Side-chain replacements in a minibinder against a YebG family protein

The target was a YebG family protein from Gammaproteobacteria, with the sequence: MAVEIKYIVVREGQEKMAFTSKKDADAYDKMLDMAEVLSTWLQQSPPEMDDDKREMLALWMAENKDTLASIIKNGKLPSASNSEAPLTENVSDHPARKKKDAA

The starting minibinder had the sequence: DPSRRIIPEITVKLKGRTIFLNGLASVVKDKTFKIGETKKFSAIDENGKILPASVRKEKKGHVLDVEGNHLFLDDELIEIIKENWPYINQ

Backbone model:
Amino acid sequence: MAVEIKYIVVREGQEKMAFTSKKDADAYDKMLDMAEVLSTWLQQSPPEMDDDKREMLALWMAENKDTLASIIKNGKLPSASNSEAPLTENVSDHPARKKKDAA
Amino acid sequence: DPSRRIIPEITVKLKGRTIFLNGLASVVKDKTFKIGETKKFSAIDENGKILPASVRKEKKGHVLDVEGNHLFLDDELIEIIKENWPYINQ
């Protein structure tokens, strides 16, 4: 009655994560690809990092690529400083300036 | 090849146990598998114990047998299983 399919993301013969959706497994797999590219690029960074720290940073950047892209585009932290506080004092964001909505 | 890095895992729960049916995919993709025919494969329980299993192809769907429990697999599920087999290209 309850036959299920899981999608196992494997790298170098090791199970990294399992998903019930092929779409989610594909997205995670692409995120790992991005982390590998970032790790390679970070080898050129001025601060010397051991391999483990570089890989952890690259993975974190890949997981947060949308935030990273917003920072690069706008030169500011995204509204995280405004909305990371769950105080919701300003949760009613203005339908405000279209320029601010472009993000 | 990105497709080789995602492996489908096919399971069924029987009486609270998870049974792994990885051999099912190759049987249902076998183009020589005919309606009314039963093919055997090995299932594996949570402890790694090999369990004899079989599947009979029917006009509509398939009937899975594991440990004397008969489970109907409709055609939609069978097609999903067939579509994901290339991910296990070794």
């Amino acid at each position: 009655m309850a036959v299920e399919i899981k999608y196992i993301v494997v790298r170098e013969g090791q199970e990294k994560m399992a998903f019930t959706s092929k779409k989610d497994a594909d997205a995670y797999d692409k995120m790992l690809d991005m982390a590998e590219v970032l790790s390679t690029w970070l080898q050129q960074s001025p601060p010397e990092m051991d391999d483990d720290k570089r890989e952890m940073l690259a993975l974190w950047m890949a997981e947060n690529k949308d935030t990273l892209a917003s920072i690069i585009k706008n030169g500011k932290l995204p509204s995280a400083s405004n909305s990371e506080a769950p105080l919701t004092e300003n949760v009613s964001d203005h339908p405000a300036r279209k320029k601010k909505d472009a993000a | 090849d990105p497709s080789r890095r995602i492996i489908p895992e096919i399971t069924v729960k029987l009486k609270g146990r998870t049974i792994f049916l990885n051999g099912l995919a190759s049987v249902v993709k076998d183009k020589t598998f005919k309606i009314g025919e039963t093919k055997k494969f090995s299932a594996i329980d949570e402890n790694g114990k090999i369990l004899p299993a079989s599947v009979r192809k029917e006009k509509k769907g398939h009937v899975l047998d594991v440990e004397g429990n008969h489970l109907f697999l409709d055609d939609e599920l069978i097609e999903i299983i067939k579509e994901n087999w290339p991910y296990i290209n070794q």

All structures were computed rather than measured, so every effect on binding should be read as a prediction.

The first design was P2Y+E9W+I10R. Binder Pro2 had no stable target contact, and Ile10 only grazed target Val3, Glu4 and Ile5. Binder Glu9 lay against target Lys6 and Ile8, forming a backbone hydrogen bond and a salt bridge with the lysine. The predicted verdict was far worse, and the starting design remained the parent sequence. The variant could not be placed reliably on the target, possibly because bulky tryptophan and charged arginine disturbed the binder's first strand, which paired with a target strand.

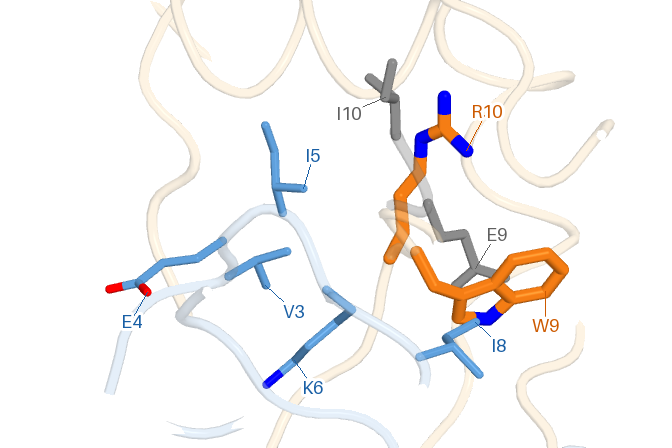
E9W+I10R beside target Val3, Glu4, Ile5, Lys6 and Ile8, with old side chains gray, new ones orange and target residues blue. These views use one predicted model apiece and draw its polar contacts as dashes; the text counts only contacts that most of the models share.

I7Q+L21F altered binder Ile7, which paired with the backbone of target Ile8 and rested on Val10, and binder Leu21, a loop residue that brushed target Val3. Once these replacements were introduced, predicted binding was neither tighter nor weaker, and they were not kept. Gln7 preserved both contacts while Phe21 made none that persisted, suggesting that position 7 could accept a polar side chain.

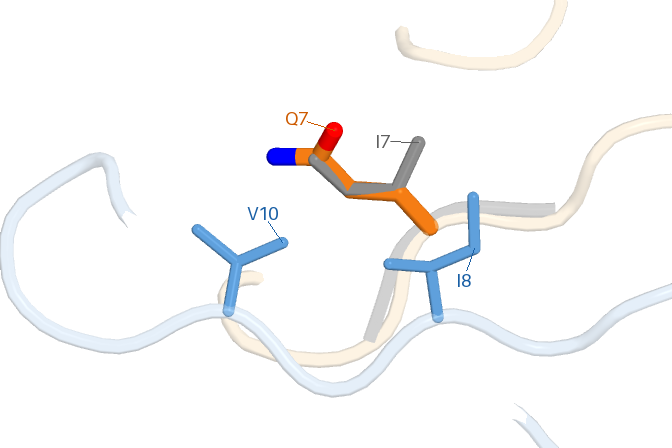
I7Q with target Ile8 and Val10.

S3Y+I7V changed the same isoleucine together with binder Ser3, a loop residue without lasting target contact. In the model, the pair appeared to leave the binder better at binding, and this design became the parent sequence. Val7 retained the isoleucine's contacts, and Tyr3 added none. Nearby, binder Pro8 came to rest on target Tyr7, while binder Glu9 stopped packing against target Lys6. These shifts did not clearly explain the gain.

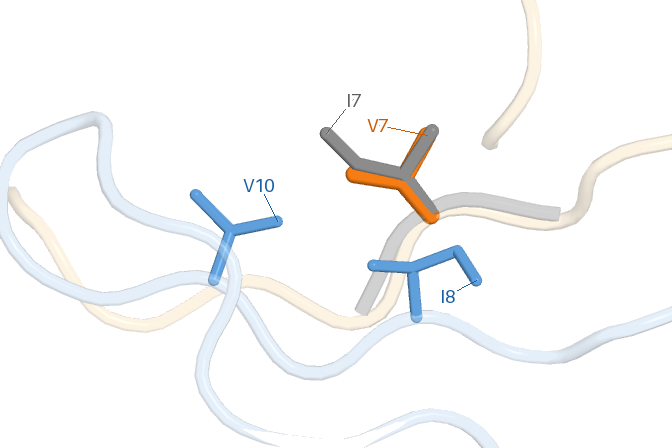
I7V with target Ile8 and Val10.

D1E+L21V lengthened binder Asp1, which did not engage the target, and shortened Leu21, which now sat against target Val3. The pair was likely a setback for modelled binding and was discarded. Neither new residue held a contact, and Leu77 and Ile80 in the binder's second helix lost touch with target Ile5. The smaller, branched valine may have unsettled the surrounding hydrophobic packing.

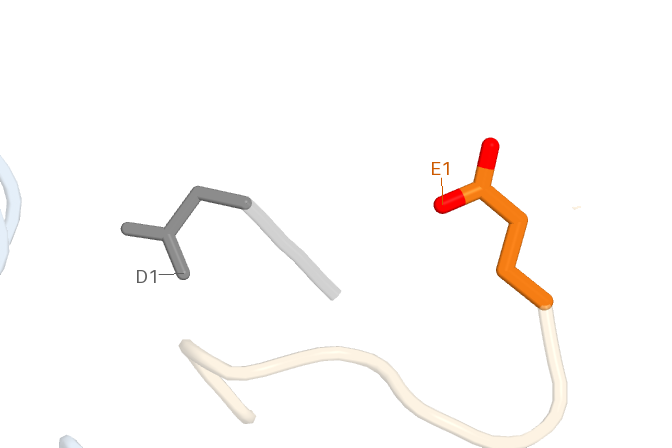
D1E, with the old binder laid onto the new pose and no target residue near enough to draw.

R4E+R5E+L14E placed three glutamates in the first strand. Binder Arg4 had no regular partner, Arg5 bonded to the backbone of target Val10, and Leu14 lay on target Met1. The prediction came out worse, so the parent sequence stood. Glu5 kept the backbone bond and touched target Arg11, whereas Glu4 and Glu14 held no contact. Added negative charge plausibly suited the neighbourhood of target Asp29 and Asp33 poorly, although L14E could also have contributed.

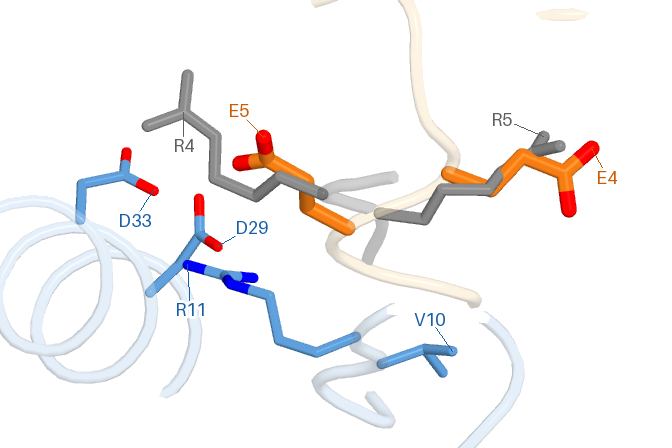
R4E+R5E with target Val10, Arg11, Asp29 and Asp33.

L73I+I80T+N84D involved the binder's sixth strand, where Leu73 contacted target Val3, and its second helix, where Ile80 contacted target Ile5 and Asn84 both touched and hydrogen-bonded to target Tyr7. With these replacements in place, the design was predicted to bind more tightly and became the parent sequence. Each new residue kept its predecessor's contacts, and binder Trp85 settled against target Ile5. Aspartate may have been a stronger acceptor for the tyrosine hydroxyl, but no replacement was tested alone.

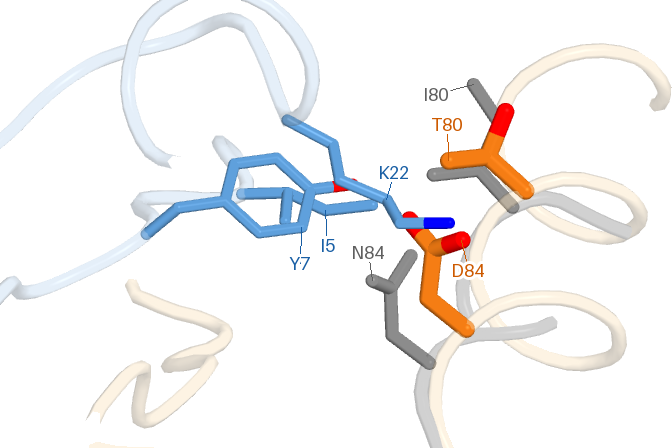
I80T+N84D with target Ile5, Tyr7 and Lys22.

E9W+L77W+T80M enlarged three binder residues: Glu9, which met target Lys6 and Ile8; Leu77, which covered target Val3 and Ile5; and Thr80, which also touched Ile5. In the model, this appeared to leave the binder far worse at binding, and the design was dropped. No dependable arrangement of the complex emerged. Crowding was a plausible cause, and both designs containing Trp9 had fared alike, though each carried other changes.

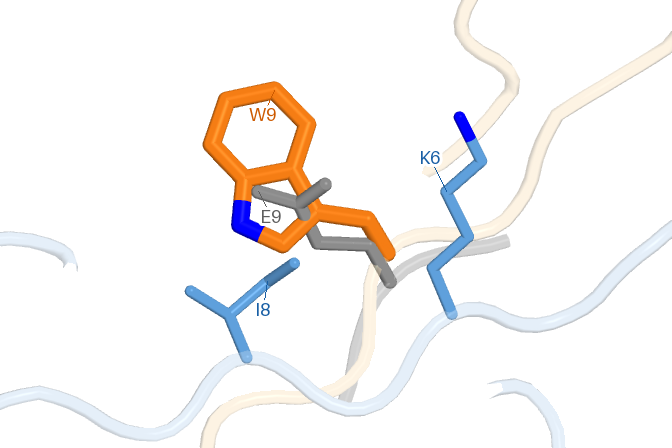
E9W with target Lys6 and Ile8.

I10A+W85Y reduced binder Ile10, in marginal contact with target Val3 and Glu4, and binder Trp85, which leaned on target Ile5 from a loop. This was likely a large setback for predicted affinity, and the parent sequence was unchanged. Ala10 only skimmed the target strand, Tyr85 held no contact, and binder Val12 parted from target Val3. Shrinking both side chains may have left the region around target Ile5 underfilled in this particular sequence.

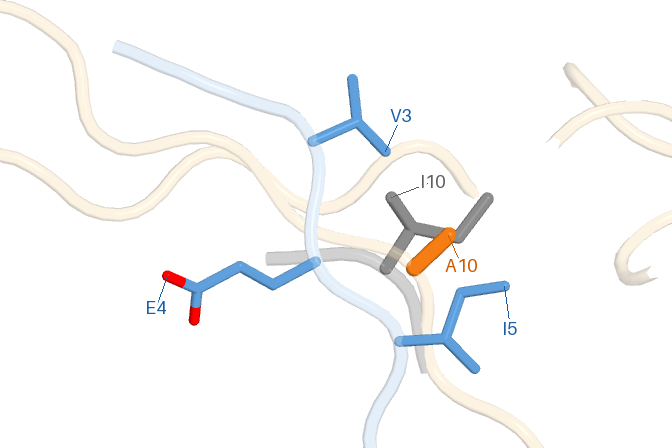
I10A with target Val3, Glu4 and Ile5.

R5L+E9H replaced two charged strand residues. Besides its backbone bond to target Val10, binder Arg5 now formed salt bridges with target Asp29 and Asp33 and lay against the like-charged Arg11. Binder Glu9 still met target Lys6 and Ile8. The computed verdict was far worse, and neither replacement was retained. Leu5 kept only the backbone bond, His9 preserved the glutamate's contacts, and binder Arg4 moved against target Arg11. The altered electrostatics may have contributed, but the contacts did not account for so large a loss.

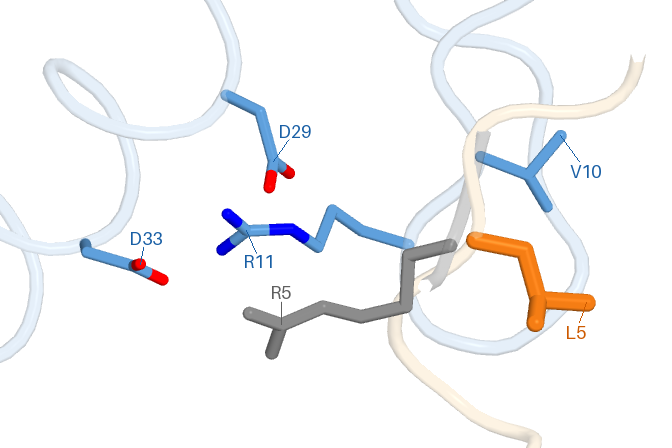
R5L with target Val10, Arg11, Asp29 and Asp33.

E9M+V12T+L77T changed Glu9 again, along with binder Val12, which touched target Val3, and binder Leu77, which touched target Val3 and Ile5. Once it was introduced, the binder was expected to be neither tighter nor weaker, and the parent sequence stayed. Met9 reproduced the glutamate's contacts, suggesting that charge was dispensable there. Both threonines lost Val3, but Thr77 kept Ile5, and Thr12 gained a possibly compensating hydrogen bond to the backbone of target Ala2.

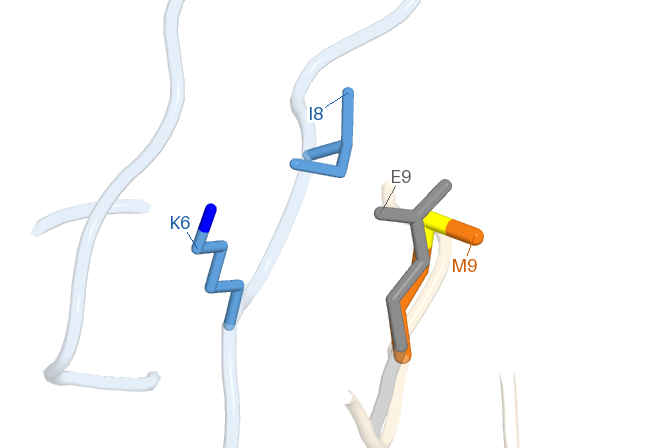
E9M with target Lys6 and Ile8.

V7A+I10V+D84E concerned binder Val7, paired with the backbone of target Ile8; binder Ile10, at the fringe of target Val3 and Glu4; and binder Asp84, hydrogen-bonded to target Tyr7. The model appeared to leave this binder no better or worse at binding, and it was not adopted. Ala7 kept the backbone bond, Val10 reached target Ile5, and Glu84 held Tyr7 while adding a salt bridge to target Lys22. Binder Trp85 lost Ile5, so gains and losses may have cancelled.

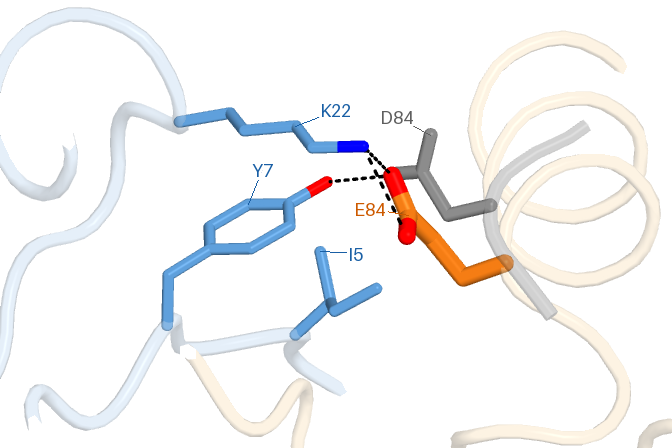
D84E with target Ile5, Tyr7 and Lys22, the old binder laid onto the new pose.

R4I+R5F+L21D exchanged the binder's unengaged Arg4, its Arg5, which bridged to target Asp29 and Asp33, and its Leu21, which rested on target Val3. The combination was likely a severe setback for computed binding and was set aside. The binder's position became too uncertain to assign contacts. Removing two positive charges near an acidic helix and placing a carboxylate beside a hydrophobic patch were both plausible causes.

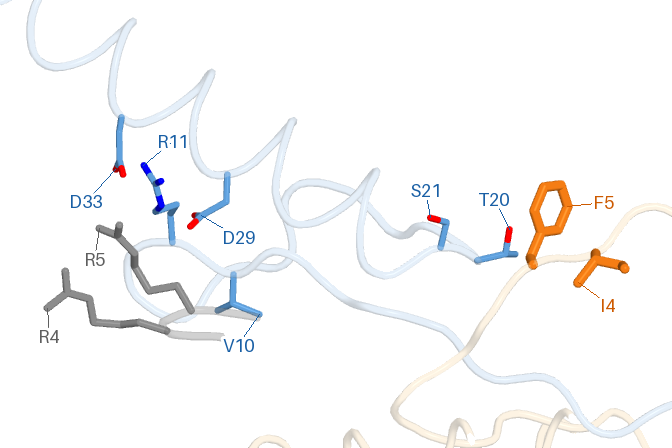
R4I+R5F laid onto the earlier design's pose, with target residues including Val10, Arg11, Asp29 and Asp33.

In I6L+K13R+D84G, the binder residues replaced were Ile6, nestled against Ala25, Asp26 and Asp29 of the target helix; Lys13, which grazed target Met1; and Asp84, the partner of target Tyr7. The prediction was far worse, leaving the parent sequence in place. No trustworthy complex was obtained. Glycine could offer Tyr7 no side chain and tends to destabilize helices, while leucine favors strands less than isoleucine does, so either might have been responsible.

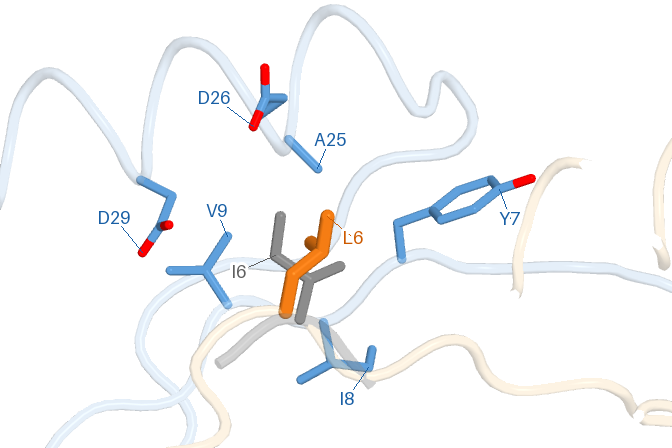
I6L with target Tyr7, Ile8, Val9, Ala25, Asp26 and Asp29.

R5H+L14T replaced the binder's salt-bridging Arg5 and its Leu14, which lay on target Met1. With both introduced, modelled binding became neither tighter nor weaker, and they were not carried forward. His5 retained only the backbone bond to target Val10. Thr14 scarcely reached Met1, but binder Val12 took up that contact. The salt bridges of Arg5 therefore seemed dispensable, and their loss alone was unlikely to explain the result of R5L+E9H.

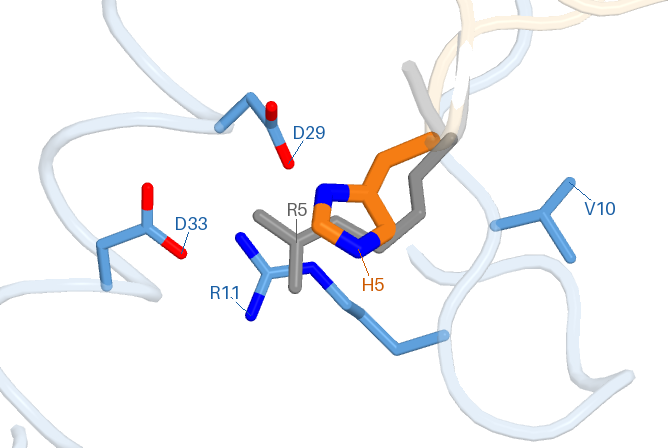
R5H with target Val10, Arg11, Asp29 and Asp33.

I6L+E9P+L21M altered binder Ile6 against the target helix, binder Glu9 opposite target Lys6 and Ile8, and binder Leu21 on target Val3. In the model, it appeared to leave the binder far worse at binding, and it was rejected. No binding mode was well defined. Proline lacks the amide hydrogen used in strand pairing and may have broken the link to Lys6, although I6L, now present in two such designs, was also suspect.

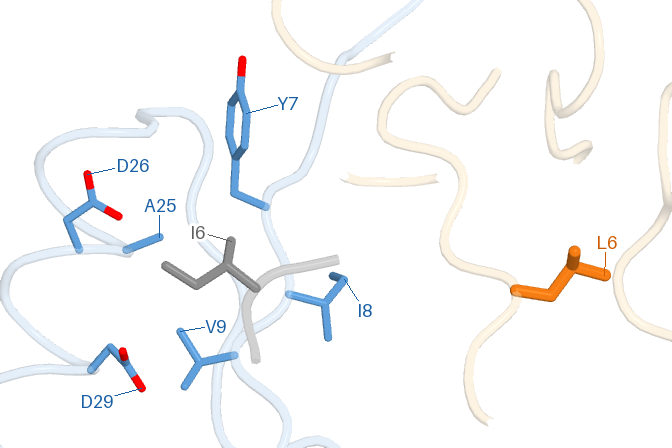
I6L laid onto the earlier design's pose, with target Tyr7, Ile8, Val9, Ala25, Asp26 and Asp29.

P8M+I44T changed binder Pro8, which touched target Tyr7, and binder Ile44, a third-strand residue with no consistent target contact. For predicted binding it was likely a wash, and the parent sequence was retained. Met8 spanned target Ile5 and Tyr7, while Thr44 remained uninvolved. Binder Asp84 and Ile88 gained contacts with target Lys22 and Tyr7, respectively, perhaps offset by binder Val12 leaving target Val3 and binder Trp85 leaving target Ile5.

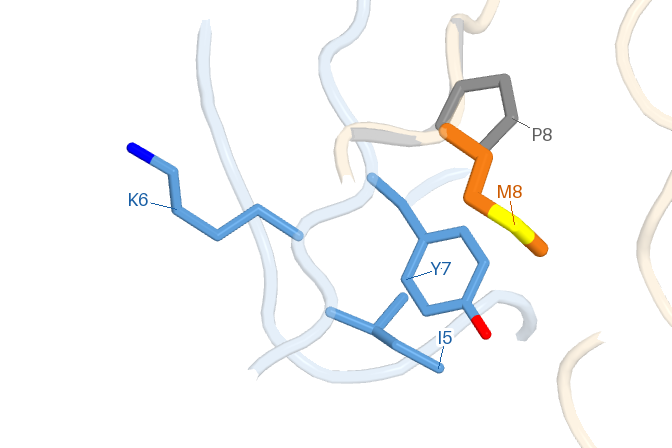
P8M with target Ile5, Lys6 and Tyr7.

Y3S+E9R restored serine at binder Tyr3, which had no stable partner, and reversed the charge of binder Glu9, opposite target Lys6 and Ile8. The computed verdict was no appreciable difference, and the design was not kept. Arg9 maintained both contacts and added a salt bridge to target Glu15. Like the methionine variant, this suggested that a flexible side chain mattered more at position 9 than its charge.

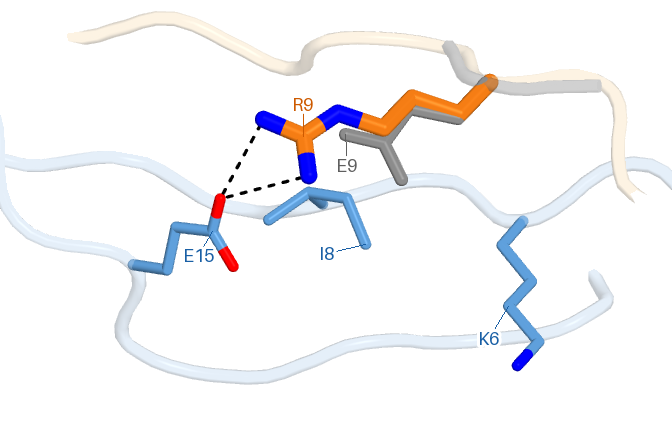
E9R with target Lys6, Ile8 and Glu15.

P8M+I10A+W85Y combined earlier replacements at binder Pro8, which touched target Tyr7; binder Ile10, which brushed target Val3 and Glu4; and binder Trp85, which lay on target Ile5. Once all three were introduced, the binder was predicted to be tighter, and the design became the parent sequence. Met8 covered target Ile5 and Tyr7, Ala10 remained marginal, and Tyr85 made no lasting contact. Binder Tyr3 gained backbone hydrogen bonds to target Glu12 and Gly13, while binder Arg5 withdrew from target Arg11 and Asp29. Since I10A+W85Y had been strongly unfavorable and P8M+I44T neutral, the replacements seemed interdependent. Methionine may have filled space opened by the two smaller residues.

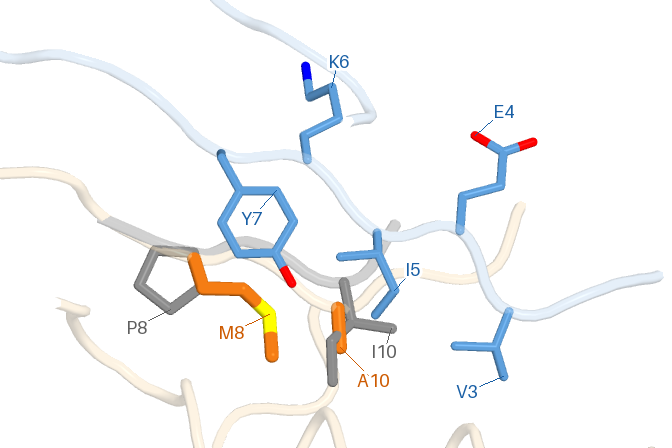
P8M+I10A with target Val3, Glu4, Ile5, Lys6 and Tyr7.

This design was the best overall, with a confidently modelled interface and far better predicted binding than the start. It carried S3Y+I7V+P8M+I10A+L73I+I80T+N84D+W85Y, giving the sequence: DPYRRIVMEATVKLKGRTIFLNGLASVVKDKTFKIGETKKFSAIDENGKILPASVRKEKKGHVLDVEGNHLFIDDELIETIKEDYPYINQ

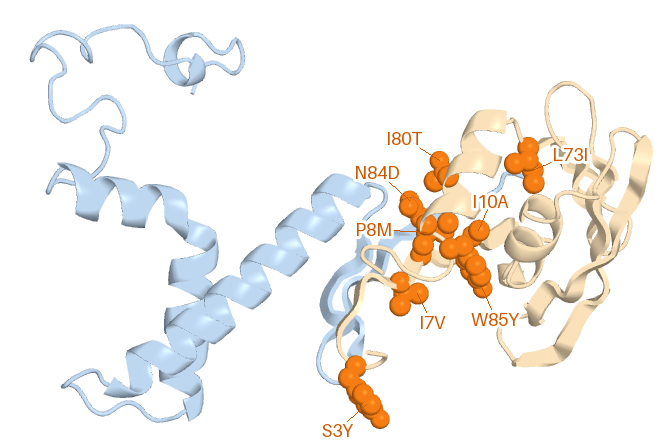
The whole final complex, with the target pale blue, the binder pale orange and side chains that differ from the start as orange spheres.

Taken together, the predictions favored a binder that paired with the target's strand, through backbone hydrogen bonds from binder positions 5, 7, 9 and 11 to target Val10, Ile8, Lys6 and Glu4, extended by binder Tyr3 to target Glu12 and Gly13. Side chains there had some latitude: position 7 accepted isoleucine, valine, alanine or glutamine, and position 9 glutamate, methionine or arginine. Around this pairing they favored hydrophobic cover, with binder Ile6 against target Tyr7 and the adjoining helix, binder Val12, Leu21, Leu71, Ile73 and Leu77 around target Val3, and binder Met8 over target Ile5 and Tyr7, accompanied by smaller residues at positions 10 and 85. An acidic residue at binder position 84 suited target Tyr7 and Lys22, and in the best design binder Glu83 also paired with that lysine, while binder Arg4 met target Asp33 and Glu36.

The predictions disfavored designs with tryptophan, proline or histidine at binder position 9, leucine at 6, glycine at 84, tryptophan at 77, or valine or aspartate at 21. They also disfavored acidic or strongly hydrophobic residues at positions 4 and 5, and shrinking positions 10 and 85 without Met8. Because every replacement was made alongside others, these cautions applied more securely to the combinations than to any single residue.